The target is rho guanine nucleotide exchange factor 6-like isoform X1, from Acropora digitifera.

Target sequence: MGLKPRQIVSWFVALGLLEQHQDTNDLELDSFLLDILKDGSLLCRLLNRLKPSTINKIYQERVTEEQRADNITSFLRACQELQLKDDEIFCPTDLDSPESFPRVLQTLDSLENVATGLCNILIETCSDKKSSSYKSIKTQPNQINFAKLSPT

Starting minibinder sequence: LREAARRALRAIRNMTNAEGYYEAVDELREWRRFLREAEAAGADPDVIEDYRWELRLSKQQLKAAVQDLIEANPDSEEADFLRSLLQ

A model of the two together, with the target as the first chain:
């Protein structure tokens, strides 16, 4: 069983792609998700948050039908480049109806699984128990370009 | 490697606009704690799974916060190093 619609919304919020929770009940989440995904721009932005510079051109704001097709094509092509299997990737018409939404969810679920990005090194910065430095830094957030000394 | 983690911490400390990163670290630590406590208490499997999802989200949010930090400080060796870690 893959990700549920509410989890997809939370995922998009965590990635900064969607603002904090709308007051949307669970029964309306499918149509909400299809609506925000339909022009393809959010899907392309998702890929760029998972792996920067994956999609070079994203059409946004008042997207024409041709631009929509380009967004969706770019997204689906990038999914193949990220090694998603063909049977995990939805087709463009799946964005047009609620009956096809499970296919869209399957692709998003597969993307979330492929999103390698648990950079263990960054996670280790949190596991390093120098926790007192967190509180200190929060109170003194300055010092621009202070140490351009050496990366060695 | 712990040396790379120390270098990443040093890089982030030297960059401006890092508040989002430190908030993400705080949330990651809280979800680790919540999950540990729930597992120790033998909480319902559905609760454990929900907490595992939140922990997974907090890790991705941390990565996103580092990406935002890099974009705010794009022309530095610190940013170049952090980019190499996000692959």
């Amino acid at each position: 069983m893959g990700l549920k619609p509410r989890q997809i919304v939370s995922w998009f919020v965590a990635l900064g792609l969607l603002e904090q929770h709308q007051d949307t009940n669970d029964l309306e989440l499918d149509s909400f998700l299809l609506d925000i995904l339909k022009d393809g721009s959010l899907l392309c932005r998702l890929l760029n948050r998972l792996k920067p510079s994956t999609i070079n051109k994203i059409y946004q704001e008042r997207v024409t039908e041709e631009q929509r097709a380009d967004n969706i094509t770019s997204f689906l092509r990038a999914c193949q480049e990220l090694q998603l299997k063909d049977d995990e990737i939805f087709c463009p018409t799946d964005l047009d109806s609620p009956e096809s939404f499970p296919r869209v969810l399957q692709t998003l679920d597969s993307l979330e699984n492929v999103a390698t990005g648990l950079c263990n090194i960054l996670i280790e910065t949190c596991s390093d128990k120098k926790s007192s430095s967190y509180k200190s830094i929060k109170t003194q957030p300055n010092q621009i370009n202070f140490a351009k000394l050496s990366p060695t | 490697l712990r040396e790379a983690a120390r270098r990443a911490l040093r890089a982030i400390r030297n960059m401006t606009n890092a508040e989002g990163y430190y908030e993400a670290v705080d949330e990651l630590r809280e979800w680790r704690r919540f999950l540990r406590e729930a597992e120790a208490a033998g909480a319902d499997p559905d609760v454990i799974e929900d907490y595992r999802w939140e922990l997974r989200l907090s890790k991705q949010q941390l990565k996103a916060a580092v990406q935002d930090l890099i974009e705010a400080n794009p022309d530095s060796e610190e940013a170049d190093f952090l980019r190499s870690l996000l692959q």

All structures and effects on binding described here are computed predictions rather than measurements.

Would p.Asn14Glu/p.Arg56Leu/p.Leu62Phe in the binder disrupt binding to the target? Yes, predicted binding falls far below that of the starting design, which remains the baseline, the best design so far. In the baseline, Arg56 forms a salt bridge with target Glu112 and a hydrogen bond with target Asn113, Leu62 rests against target Ile123, and Asn14 has no lasting contact. The variant cannot be placed reliably. Leucine cannot replace arginine's polar bonds, a plausible but unisolated cause.

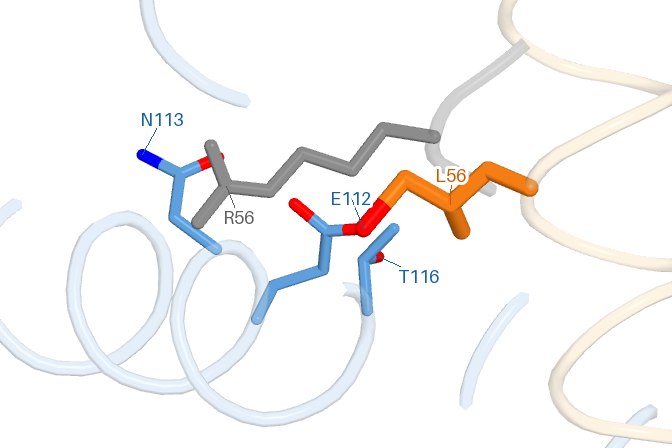
The p.Arg56Leu site, with the old side chain gray, the new one orange, and target Glu112, Asn113 and Thr116 blue. In every panel, a dashed line is a polar contact in that particular model; the discussion ignores those that don't recur across predictions.

Is p.Gln61Leu a help, a hindrance, or neither for binding? A predicted hindrance. Both side chains only graze target Ala14. The binder shifts, adding a hydrogen bond from its Gln60 to target Thr116 and packing between its Leu86 and target Leu122, so the contacts do not explain the decline.

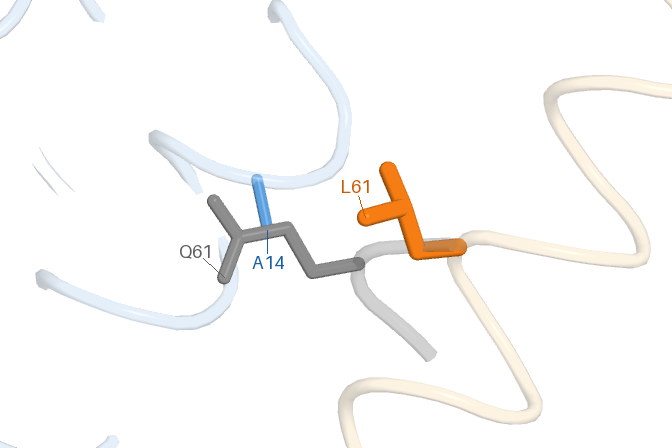
The p.Gln61Leu site beside target Ala14.

What happens to binding when the binder carries p.Arg32His/p.Leu57Phe/p.Ala64Val? It is predicted to deteriorate sharply, with no dependable binding position. Baseline Arg32 hydrogen-bonds to target Ser127, Leu57 nestles against target Ser10, Trp11 and Ala14, and Ala64 skims target Ala14 and Arg49. Larger side chains at 57 and 64 may crowd the interface.

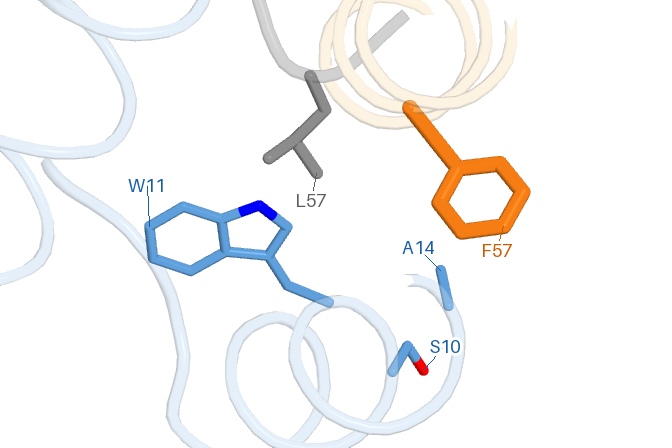
The p.Leu57Phe site with target Ser10, Trp11 and Ala14.

Would p.Arg29Leu disrupt binding? Yes, modelled binding weakens. Arg29, in the binder's second helix, hydrogen-bonds to the backbone of target Cys126, a residue leucine merely brushes. The binder moves, and its Arg32 loses the bond to target Ser127. New packing appears elsewhere, and whether the lost bonds cause the decline is uncertain.

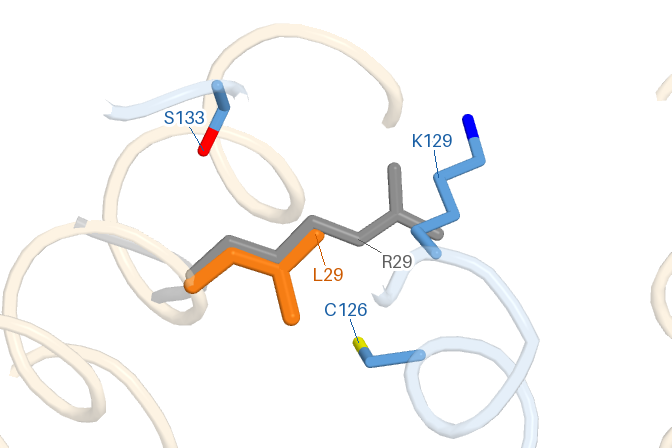
The p.Arg29Leu site near target Cys126, Lys129 and Ser133, with the baseline superimposed on the new pose.

What is the verdict on p.Arg7Ile/p.Gln67Gly/p.Glu77Trp: help, hindrance, or neither? A large computed hindrance. Binder positions 7 and 77 make no lasting contact before or after. Gln67 hydrogen-bonds to the backbone of target Arg49, whereas glycine just grazes target Pro52. Glycine also tends to loosen helices, making it the likeliest, though unproven, cause.

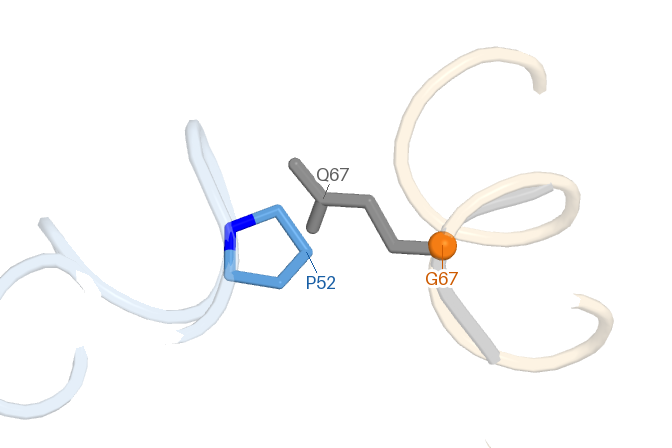
The p.Gln67Gly site near target Pro52, with the baseline superimposed on the new pose.

How does binding respond to p.Glu19Trp/p.Trp53Asp/p.Gln60Trp? It is expected to worsen greatly, and no convincing complex emerges. Baseline Glu19 has no regular partner, but Trp53 lies against target Leu3, Gln7, Trp11 and Glu112, and Gln60 hydrogen-bonds to target Trp11 and Glu112. Aspartate would replace a broad aromatic surface with a small charged group, and tryptophan may fit poorly at 60.

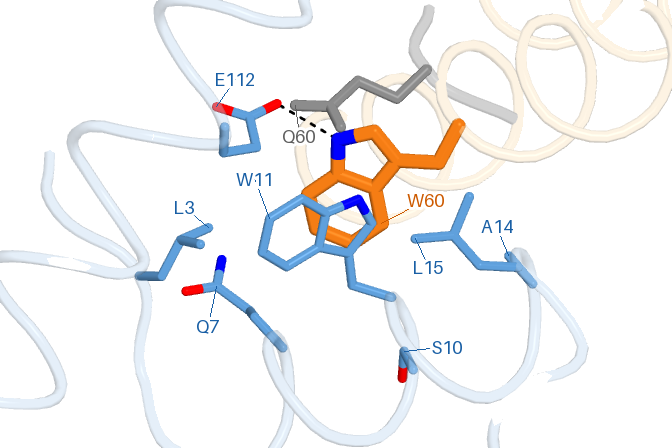
The p.Gln60Trp site among target residues including Trp11, Leu15 and Glu112.

Would p.Arg7Met/p.Tyr21Leu/p.Ala64Gly impair binding? Yes, predicted binding declines, and the binder sits differently. Its position 7 still makes no lasting contact, Leu21 newly brushes target Leu122, and Gly64 loses alanine's light touch on target Ala14 and Arg49. Glycine may destabilize the binder's third helix, but the effects cannot be separated.

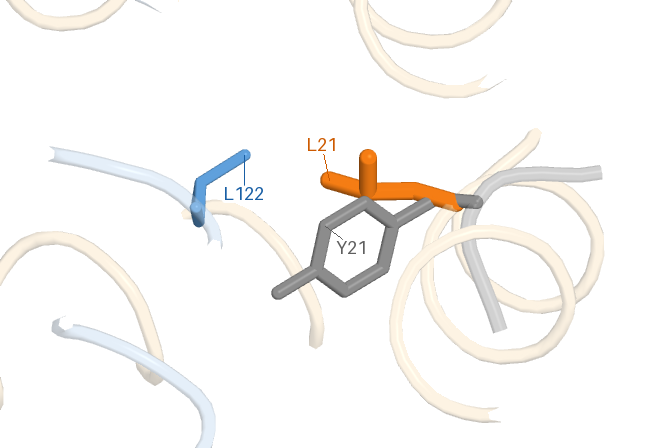
The p.Tyr21Leu site near target Leu122, with the baseline superimposed on the new pose.

Does p.Gln61Met/p.Ala64Asp/p.Val66Trp help, hinder, or do neither? It severely hinders modelled binding, leaving the binder's placement uncertain. Baseline Gln61 and Ala64 skim target Ala14, and Val66 meets target Leu122. A charge at 64 or a bulky ring at 66 could be hard to accommodate so near the target.

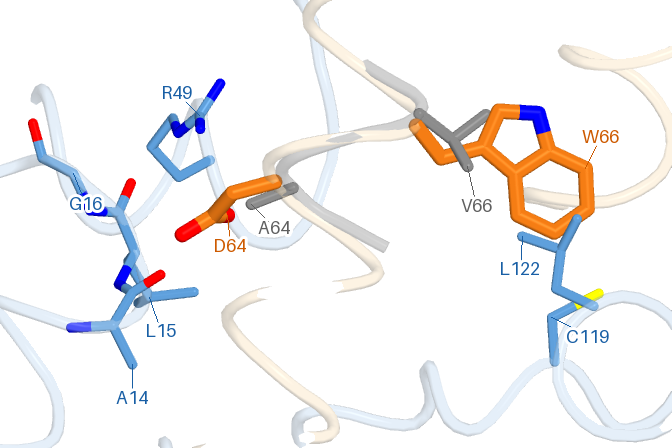
The p.Ala64Asp/p.Val66Trp sites overlaid on the baseline pose, near target Ala14, Leu15, Arg49 and Leu122.

What happens to binding with p.Arg29Thr? It is predicted to stay about level, so the baseline stands. Threonine gives up the hydrogen bond to target Cys126, while a shift brings binder Leu1 against target Glu124 and binder Ala64 against target Leu15. That bond therefore seems dispensable, and its loss alone is unlikely to explain leucine's poorer result.

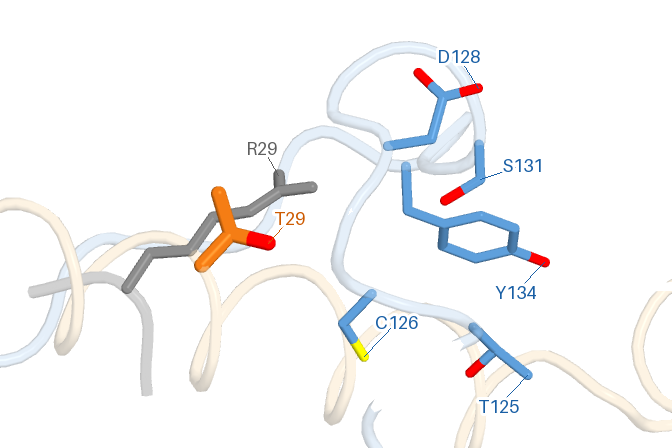
The p.Arg29Thr site with target Thr125, Cys126 and Asp128.

Would p.Gln60Pro disrupt binding? Yes, drastically in the prediction, which finds no trustworthy arrangement. Proline cannot reproduce glutamine's hydrogen bonds to target Trp11 and Glu112. Lacking a backbone amide hydrogen, it probably also distorts the binder's third helix, which supplies much of the interface.

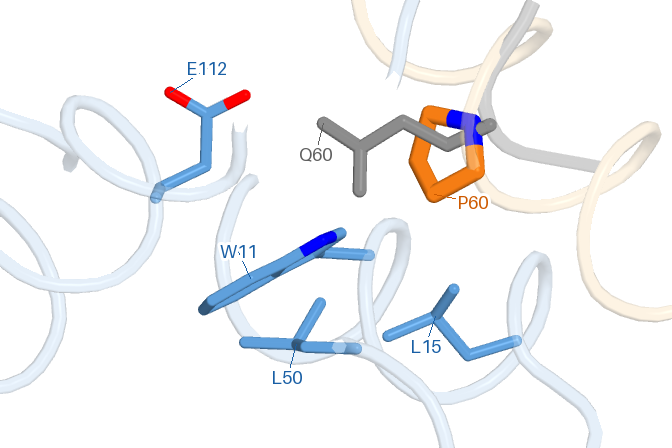
The p.Gln60Pro site overlaid on the baseline pose, with target Trp11, Leu15, Leu50 and Glu112.

Is p.Leu57Phe alone a help, a hindrance, or neither? A major predicted hindrance, with no reliable placement. Leucine's niche against target Ser10, Trp11 and Ala14 apparently cannot take a rigid ring, even a hydrophobic one. This mutation could by itself account for the earlier decline of the variant containing it.

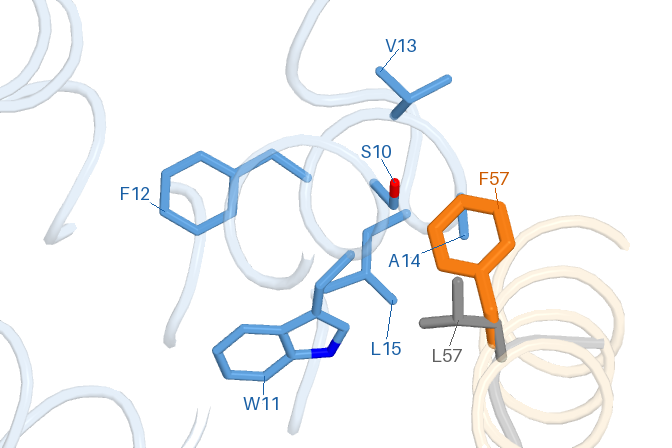
The p.Leu57Phe site overlaid on the baseline pose, near target Ser10, Trp11 and Ala14.

What becomes of binding with p.Leu9Phe/p.Arg13Glu/p.Asp26Ile? Computed binding stays roughly level, and the mutations are not kept. The binder adopts a different orientation that engages these previously idle positions. Phe9 meets target Leu15, Arg49, Leu50 and Cys119, Glu13 forms a salt bridge with target Arg49, and Ile26 meets target Lys51 and Leu118. New contacts need not mean a better interface.

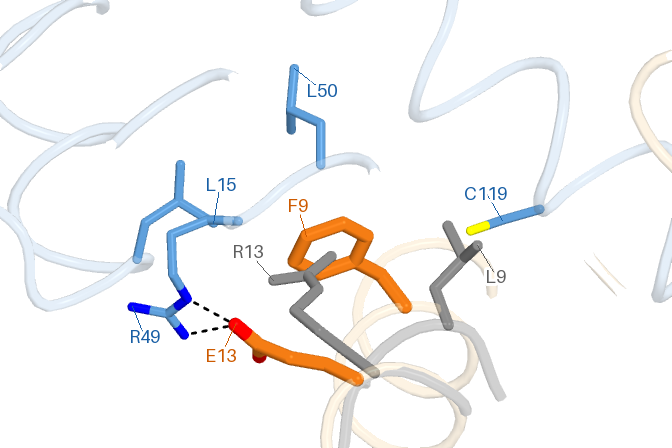
The p.Leu9Phe/p.Arg13Glu sites near target Leu15, Arg49, Leu50 and Cys119, with the baseline superimposed on the new pose.

Would p.Glu27Arg/p.Ala40Arg/p.Lys59Ala disrupt binding? No, it enhances predicted binding and becomes the baseline. Binder positions 27 and 40 have no lasting contact before or after. Lys59 lies against target Ile123, while alanine also reaches target Cys119. The binder shifts, bringing its Ala5 against target Glu124 and its Lys63 against target Cys119 and Leu122, but losing hydrogen bonds to target Ser127 and Asn113. A small residue at 59 may allow closer seating, although the added arginines could contribute.

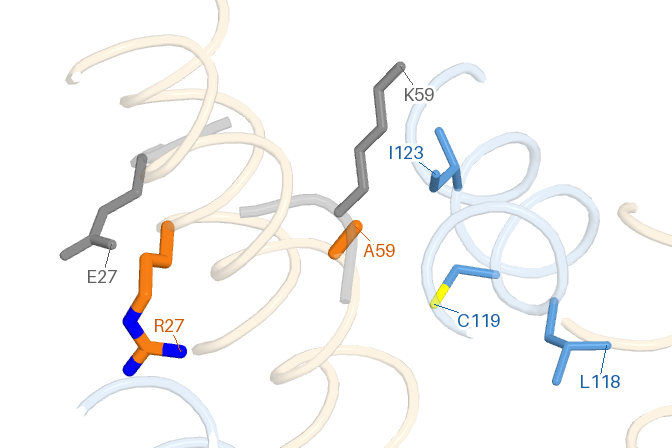
The p.Glu27Arg/p.Lys59Ala sites with target Leu118, Cys119 and Ile123.

What is the verdict on p.Gln61Glu: help, hindrance, or neither? A large hindrance to modelled binding, so the baseline stands. Glutamine and glutamate both rest on target Ala14, and binder Arg29 gains packing against target Cys126. The new charge may be unfavorable here, but the contacts do not show why.

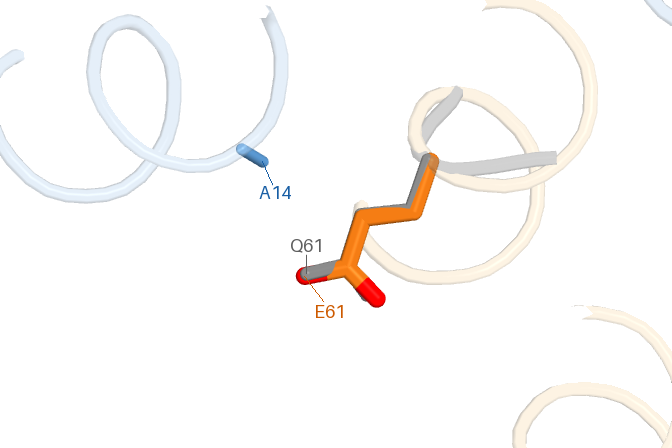
The p.Gln61Glu site beside target Ala14.

What happens when the binder carries p.Asp26Arg/p.Arg33Ser/p.Gln87Trp? Binding is expected to stay about level, leaving the baseline unchanged. Binder positions 26 and 33 have no regular partner before or after. At the binder's tail, Gln87 grazes target Lys51 and Pro52, whereas tryptophan settles against Lys51. A shift brings binder Leu1 against target Asn120 and restores the bond from binder Arg56 to target Asn113, but binder Leu57 loses its packing against target Ala14. These changes may cancel out.

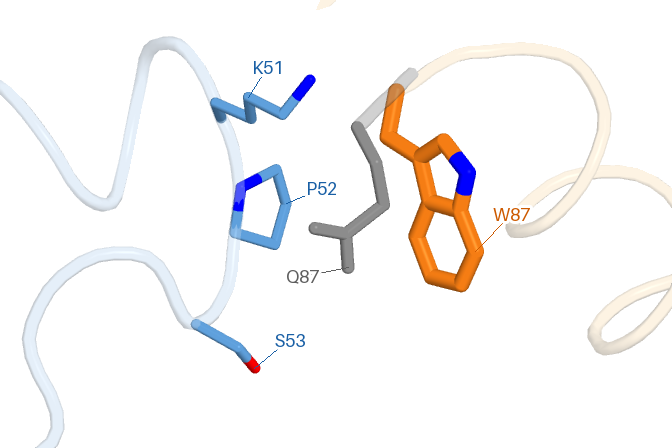
The p.Gln87Trp site with target Lys51, Pro52 and Ser53.

Would p.Glu30Tyr/p.Gln60Phe/p.Lys63His disrupt binding? No, binding is predicted to improve, and this variant becomes the baseline. Phe60 trades glutamine's hydrogen bonds for broader packing against target Trp11, Leu15, Leu50, Glu112, Ala115 and Cys119. His63 keeps lysine's bond to the backbone of target Leu50, and its packing moves from target Leu118 and Leu122 toward Leu50. Position 30 only brushes the target, at Ile137 before and Gln140 after. With a shift in pose, binder Arg56 gains hydrogen bonds to target Asn113 and Thr116. Phenylalanine plausibly suits this largely hydrophobic patch, though no variant isolates its contribution.

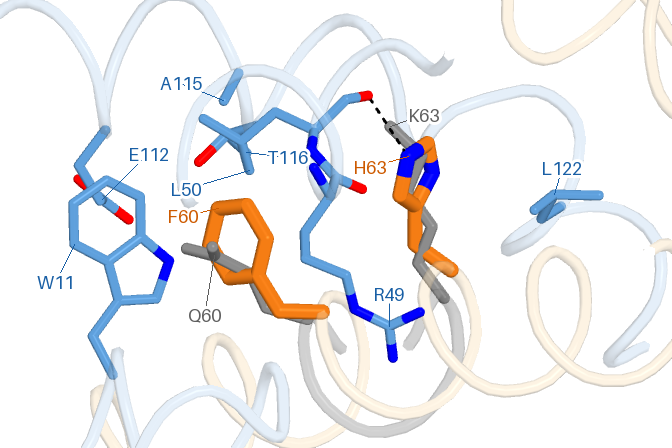
The p.Gln60Phe/p.Lys63His sites with target Trp11, Leu50, Glu112, Ala115 and Leu122.

Is p.Gln61Glu a help, a hindrance, or neither on this baseline? A predicted help, and it is carried forward. Both side chains again lie against target Ala14, while binder Asp26 gains hydrogen bonds to target Ser132 and Ser133. The local contacts do not explain the reversal, but the effect apparently depends on the three mutations adopted in between.

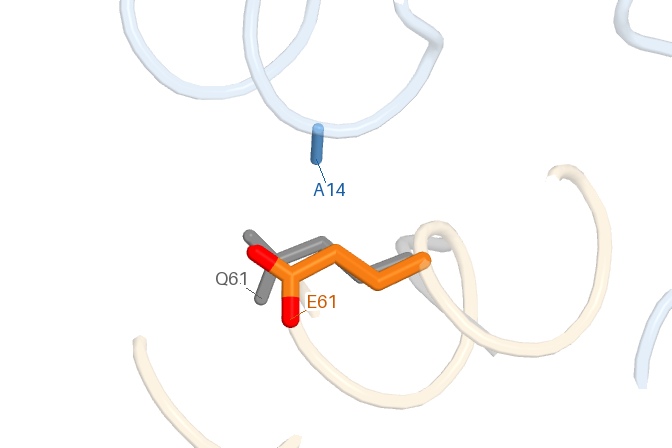
The p.Gln61Glu site next to target Ala14.

This last variant is the best overall, with a confidently modelled interface and far better predicted binding than the starting design. It carries p.Glu27Arg/p.Glu30Tyr/p.Ala40Arg/p.Lys59Ala/p.Gln60Phe/p.Gln61Glu/p.Lys63His.

Final minibinder sequence: LREAARRALRAIRNMTNAEGYYEAVDRLRYWRRFLREAERAGADPDVIEDYRWELRLSAFELHAAVQDLIEANPDSEEADFLRSLLQ

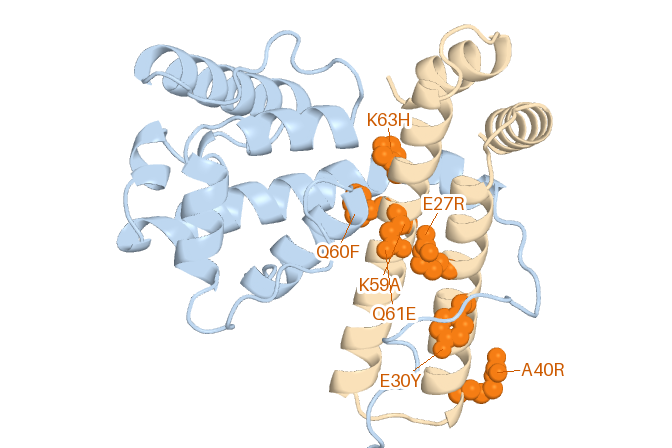
The final complex, with the target pale blue, the binder pale orange, and side chains that differ from the start as orange spheres.

The predictions favor a binder whose third helix carries a largely hydrophobic core: Trp53 and Leu57 against target Trp11, Phe60 among target Trp11, Leu15 and Leu50, small alanines at 59 and 64, and aliphatic Leu62 and Val66 against target Leu122. Polar binder residues border it, with Arg56 pairing with target Glu112, His63 bonding to the backbone of target Leu50, and Gln67 and Asp68 engaging target Arg49. The binder's second helix adds contacts along the target loop beginning at Cys126.

In the binder, the predictions disfavor phenylalanine at 57, proline at 60, and leucine at 29 or 61. Less certainly, since these mutations come in groups, they discourage replacing Trp53, Arg56, Ala64 or Gln67, or placing tryptophan at 60 or 66. Glutamate at 61 is favored only on the baseline containing Tyr30, Phe60 and His63.